Side-chain replacements in a minibinder against a bacterial DUF1330 protein

The target was a bacterial DUF1330 domain-containing protein.

Target sequence: MKPKGTLWIAAFAALVVPMRVAHPQPSPTATAPAYYISEFELTDAEGIKPYSAAVESTFTPFGGRYVVRGGQAKSLEGDATKRVVIIAFPSFEQAQGWYDSPAYRAIQPIRHRSAKSRVYIVEGLRPEPN

Starting binder sequence: NEEIRILMEILDFLFEILAPLLEKYYDAKDRGDEKTAKFTSGLIDIILAKIQFTAKLLKEAQRAAQ

The two are predicted to dock like this:
Amino acid sequence: MKPKGTLWIAAFAALVVPMRVAHPQPSPTATAPAYYISEFELTDAEGIKPYSAAVESTFTPFGGRYVVRGGQAKSLEGDATKRVVIIAFPSFEQAQGWYDSPAYRAIQPIRHRSAKSRVYIVEGLRPEPN
Amino acid sequence: NEEIRILMEILDFLFEILAPLLEKYYDAKDRGDEKTAKFTSGLIDIILAKIQFTAKLLKEAQRAAQ
């Protein structure tokens, strides 16, 4: 059964097609996951709120999902641990594509003005075949 | 899936609108133009609400396709 509302969707899509952002497709082979890690300290707790409200919408189209979102962190050695966010992606390419996406770049200045952070992407372990 | 593709395009468009509103908001804040900042913040709130709604629809469509 075809989805209802195809006509309204087609009209709206015509208005946005020239500005479309390409979304990487998942690899058909077993690909190592990747993790975006943000170690941060809020400098403006009110100012971060629009970023916090929108950021998941920027990474979900790239297959991103939260793994850690500011949960407890206990420093064991070295410099004191800041708060941490970890977002998992199906691949390093999808994590990088998200970070470079117009959607994320639109809200990234909010984080820059509202927090001190160190951010990076790391490659995870490749899943083993069963 | 055509529904997922269209919802992703709508979401991209909403972020394209959001970007210049945020730039205008911060420019107004930096120069102390509170009238412009307040008006622009109201528009940003509207766009954020539409982003959240569209993202919800996209999640539902993706789960239905699994």

Nothing was measured in a laboratory: all structures and effects on binding were computed predictions.

1. The first variant changed Leu58 to Ala in the binder's second helix, where the leucine only grazed the target's Pro61. The replacement was predicted to be harmless, and the starting design remained the baseline. Ala58 made no steady contact, the binder shifted, and its Leu22 left the target's Ile107. Leu58 apparently contributed little in this setting.

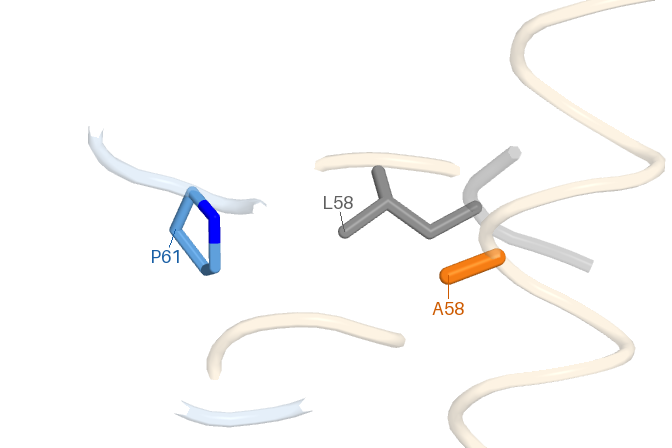
Leu58 to Ala near target Pro61, with the old side chain gray, the new one orange and target residues blue. Throughout, dashed lines are the polar contacts of just the one model drawn; the discussion ignores those that don't recur across predictions.

2. Next came Phe15 to Trp in the binder's first helix, where the phenyl ring lay against the target's Ala54, Ser57, Thr58, Ala103 and Ile107. This variant ranked far lower. Trp15 lost Ala54 and Ile107, and although binder Gln52 reached target Ala53, binder Met8, Ala19 and Leu22 all lost packing. The larger ring probably pushed the helix out of place.

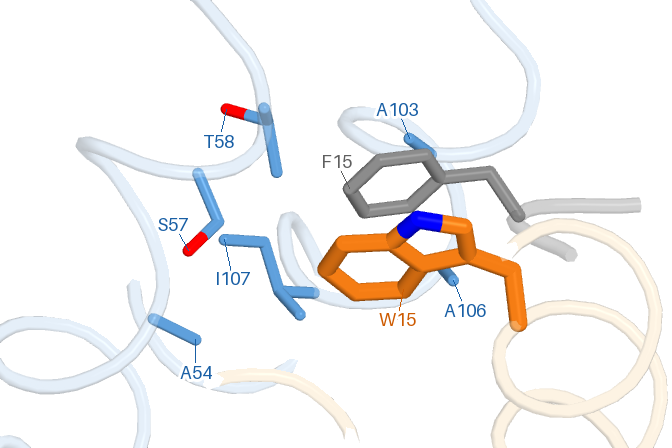
Phe15 to Trp among target Ala54, Ser57, Thr58, Ala103 and Ile107.

3. Two first-helix replacements came together, Met8 to Ile and Arg31 to Lys. Met8 rested on the target's Pro61, while Arg31 had no steady partner. The result was a predicted gain, and the variant became the baseline. The pose moved, but Ile8 still met Pro61 and Lys31 remained free, so the contacts neither explained the gain nor singled out either replacement.

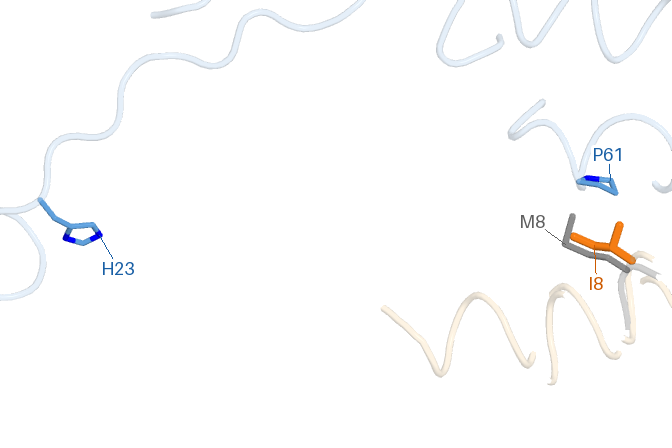
Met8 to Ile near target His23 and Pro61.

4. Changing the binder's Phe15 to His altered the ring nestled among target Ala54, Ser57, Thr58, Ala103 and Ile107. Predicted affinity decreased sharply. His15 formed a hydrogen bond to Ser57 but lost Ala54 and Ile107, suggesting that a polar bond could not repay the missing hydrophobic packing.

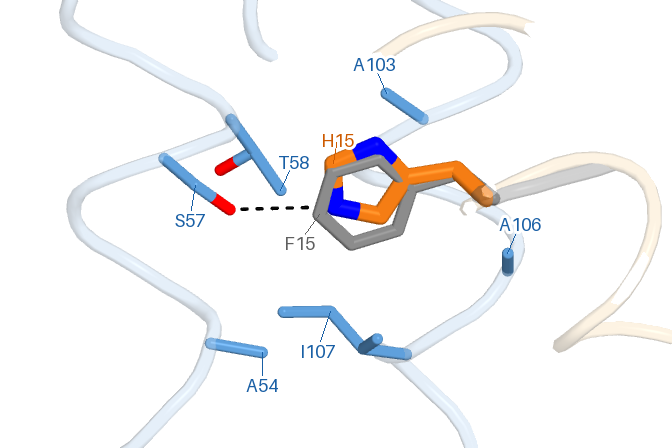
Phe15 to His among target Ala54, Ser57, Thr58, Ala103 and Ile107.

5. In the second helix, Gln62 to Met replaced a side chain that merely brushed the target's Thr60. The modelled interaction got stronger, and Met62 was carried forward. In the adjusted pose, both Met62 and binder Leu58 settled against Thr60. Flexible, nonpolar methionine plausibly suited the threonine's methyl group better than an amide did.

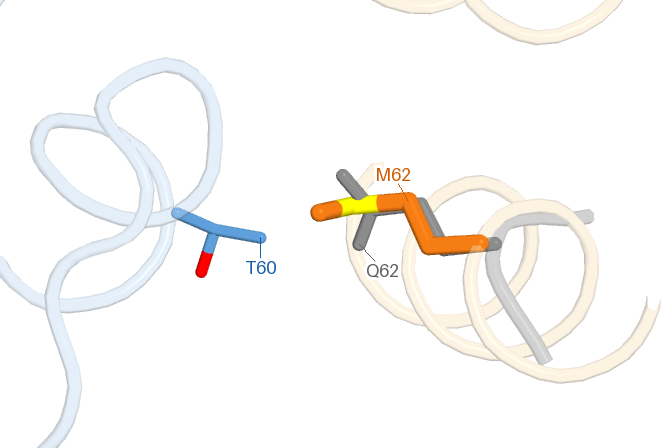
Gln62 to Met beside target Thr60.

6. The next variant changed the binder's Ile8 to Thr, at its contact with target Pro61. It ranked lower than the baseline. The binder moved, and Thr8 hardly reached the proline. Threonine, branched like isoleucine but smaller and more polar, probably offered the ring too little nonpolar surface.

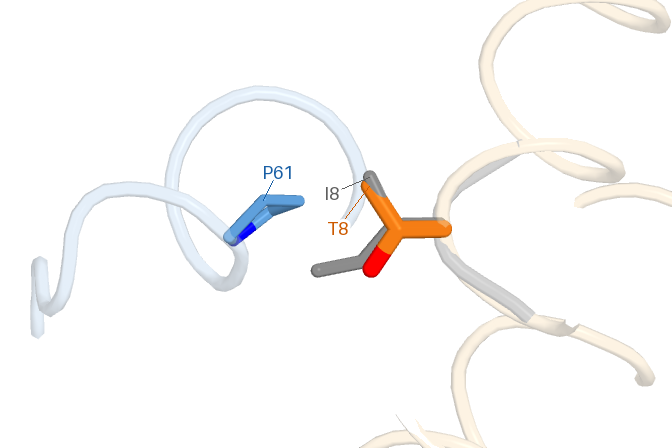
Ile8 to Thr near target Pro61, with the old binder overlaid on the new pose.

7. Asp30 to Trp replaced a first-helix residue that formed a salt bridge with the target's Arg113. A large predicted loss followed. The pose changed and Trp30 found no lasting partner, so the likely cost was a charge pair given up with nothing in return.

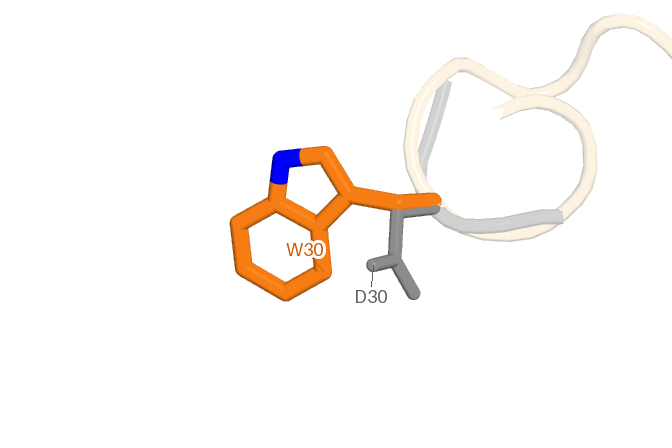
Asp30 to Trp, with the old binder overlaid on the new pose and no target residue near enough to draw.

8. Leu48 to Ile and Leu58 to Pro were combined in the second helix. Leu48 lay on the target's Pro50, and Leu58 on its Thr60 and Pro61. The pair was predicted to be harmful. Ile48 kept Pro50, but Pro58 made no steady contact, and in the shifted pose binder Ala55 and Met62 left target Ser57 and Thr60, respectively. Proline may have distorted the helix, though its effect was not isolated.

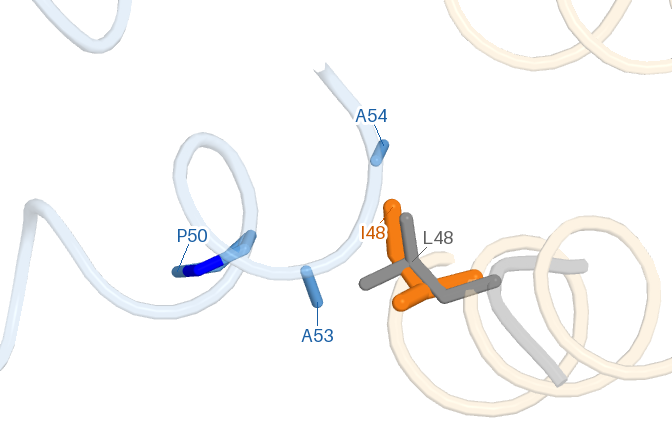
Leu48 to Ile near target Pro50, Ala53 and Ala54.

9. Lys59 to Trp changed the second-helix residue that formed a salt bridge with the target's Glu56. The modelled interaction got much weaker. Trp59 held no steady contact, and its binder neighbour Leu58 came away from target Thr60. The position seemed to need a positive charge, which an aromatic ring could not supply.

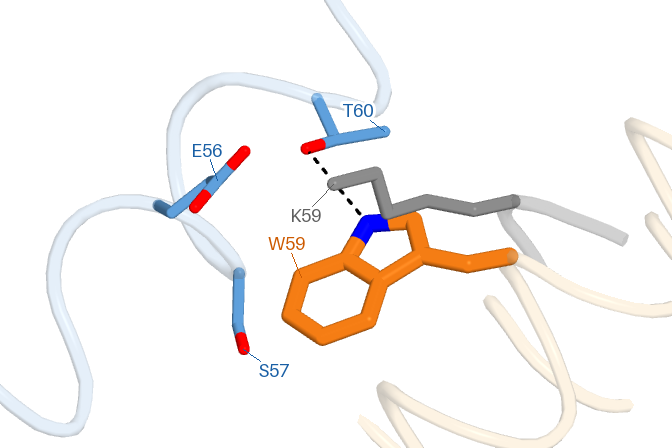
Lys59 to Trp near target Glu56, Ser57 and Thr60.

10. Ala19 to Trp in the first helix was paired with Met62 to Tyr in the second. The old residues sat against target Ala106 and Thr60, respectively. This variant ranked far below the baseline. Trp19 still met Ala106, but the binder shifted and Tyr62 only skimmed target Thr60 and Pro61. Either ring, or both, may have been too bulky for a close fit.

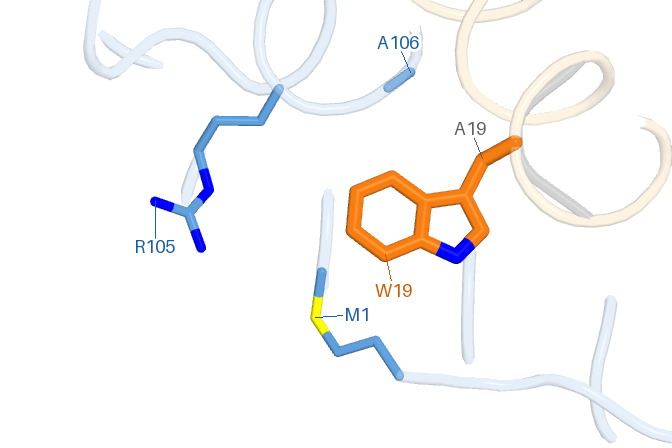
Ala19 to Trp near target Met1, Arg105 and Ala106, with the old binder overlaid on the new pose.

11. Leu58 to Lys put a charge where the binder's leucine covered target Thr60 and Pro61. Predicted affinity decreased. Lys58 hydrogen-bonded to Thr60, but binder Leu22 lost target Ile107, binder Ala55 lost target Ser57, and binder Tyr26 traded target Ile110 for Pro109. Alanine had been tolerated here before Leu58 gained its Thr60 contact, so the loss may have reflected that newer packing, the added charge, or both.

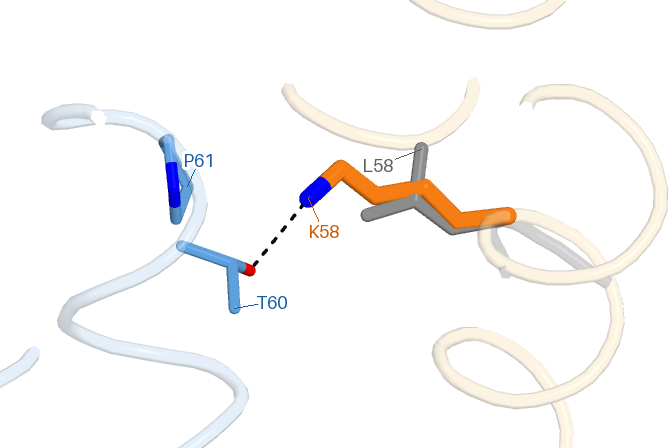
Leu58 to Lys beside target Thr60 and Pro61, with the old binder overlaid on the new pose.

12. With Phe15 to Lys, a flexible, charged chain replaced the binder's ring amid target Ala54, Ser57, Thr58, Ala103 and Ile107. The predicted loss was large. The variant could not be placed reliably on the target, so its contacts were unknown. Burying a charge in this largely nonpolar patch was presumably costly.

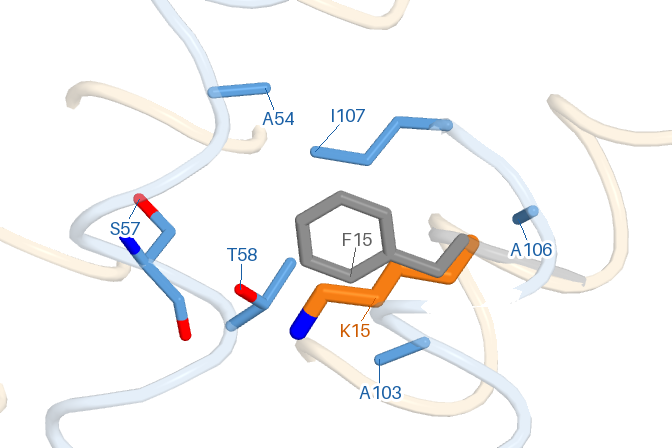
Phe15 to Lys, overlaid on the earlier design's pose, among target Ala54, Ser57, Thr58, Ala103 and Ile107.

13. Tyr26 to Ala came together with Met62 to Ser. Tyr26, in the first helix, leaned on the target's Ile110 and Arg113, and Met62 on its Thr60. The combination was predicted to be very harmful. Ala26 scarcely reached Arg113, and Ser62 had no steady partner. The binder moved, bringing its Leu48 onto target Ala54 and its Lys59 onto Thr60, but this apparently did not offset the lost packing. Neither replacement was tested alone.

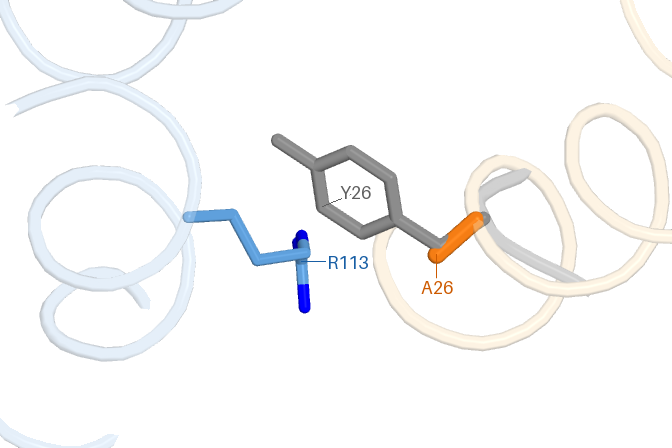
Tyr26 to Ala near target Arg113, with the old binder overlaid on the new pose.

14. Another variant joined Leu18 to Phe with Lys59 to Ser. First-helix Leu18 lightly touched the target's Ile107, while Lys59 paired with its Glu56. The modelled interaction got weaker. Phe18 rested on Ile107 as binder Leu22 lost it, and Ser59 only grazed target Thr60. In the new pose, binder Leu48 and Gln52 gained packing around target Ala53. The missing salt bridge may have outweighed these additions, although Phe18 could also have contributed to the loss.

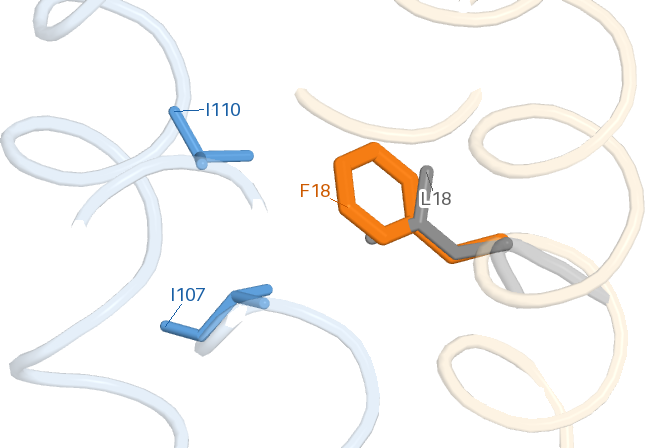
Leu18 to Phe near target Ile107 and Ile110, with the old binder overlaid on the new pose.

15. Ala55 to Asn lengthened a second-helix side chain that sat against the target's Ser57. Predicted affinity increased, and this variant became the baseline. Asn55 kept Ser57 and added both packing and a hydrogen bond with target Thr60. As the pose adjusted, binder Gln52 met target Ala53, and binder Lys59 lay against target Glu56. The small amide probably suited this hydroxyl-bearing surface because it added a polar bond without sacrificing packing.

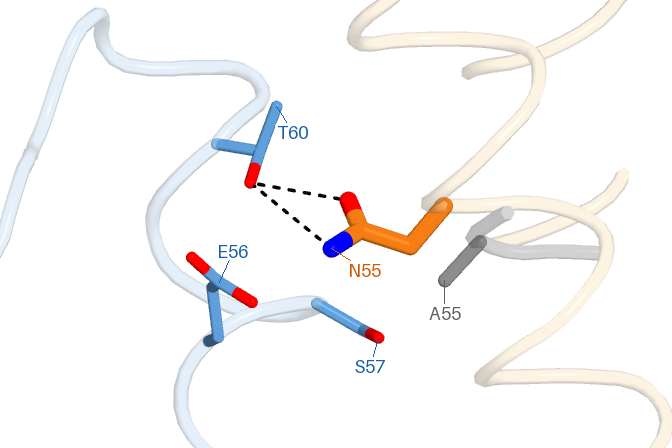
Ala55 to Asn beside target Glu56, Ser57 and Thr60.

16. Leu22 to Tyr was combined with Lys59 to Tyr. First-helix Leu22 contacted the target's Ile107 and Ile110, while Lys59 had both packing and a salt bridge with its Glu56. The variant ranked much lower. Tyr22 kept only Ile110, and Tyr59 just brushed target Thr60. Losing the charge pair was again a plausible cause, though it could not be separated from the change at position 22.

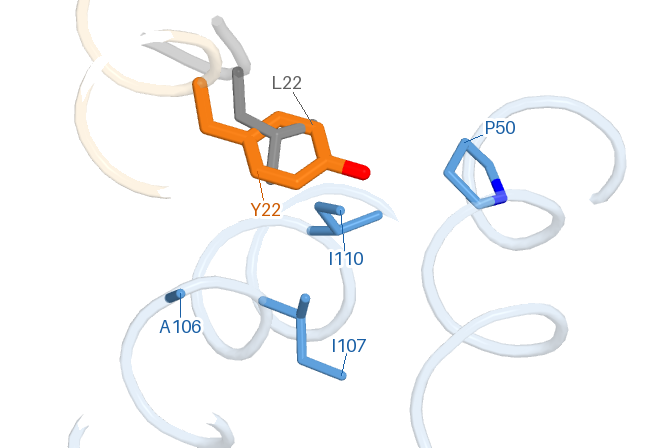
Leu22 to Tyr near target Pro50, Ala106, Ile107 and Ile110.

The best design overall was variant 15, which carried Met8 to Ile, Arg31 to Lys, Ala55 to Asn and Gln62 to Met. It ranked far higher than the starting design, and its interface was predicted with confidence.

Final binder sequence: NEEIRILIEILDFLFEILAPLLEKYYDAKDKGDEKTAKFTSGLIDIILAKIQFTNKLLKEAMRAAQ

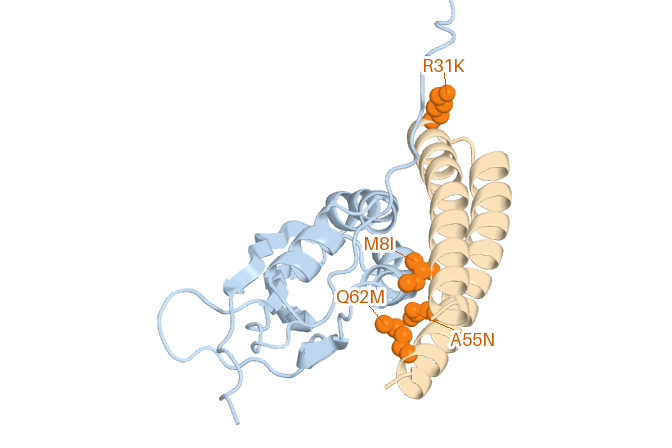
The final complex, with the target pale blue, the binder pale orange and side chains that differ from the start as orange spheres.

Along the binder's first helix, the predictions favored a nonpolar strip centred on Phe15, whose ring fitted among target Ala54, Ser57, Thr58, Ala103 and Ile107. Around it, they favored a hydrophobic residue at position 8 for target Pro61. With less certainty, since these positions changed only in pairs, they preferred small Ala19 for target Ala106, Leu22 for target Ile107 and Ile110, and Tyr26 for target Ile110 and Arg113. They also favored complementary charges, with binder Asp30 facing target Arg113 and, on the second helix, Lys59 facing target Glu56.

Elsewhere on that helix, the preferred design placed Leu48 on target Pro50, the amide of Gln52 at the backbone of target Ala53, the amide of Asn55 at target Thr60, and nonpolar Leu58 over target Thr60 and Pro61. Binder Met62 was predicted to help when introduced, although it was not among the final steady contacts. The predictions disfavored a larger, polar or charged substitute for Phe15, the loss of either salt bridge, lysine and probably proline at binder position 58, and hydrogen bonds gained at the expense of hydrophobic packing.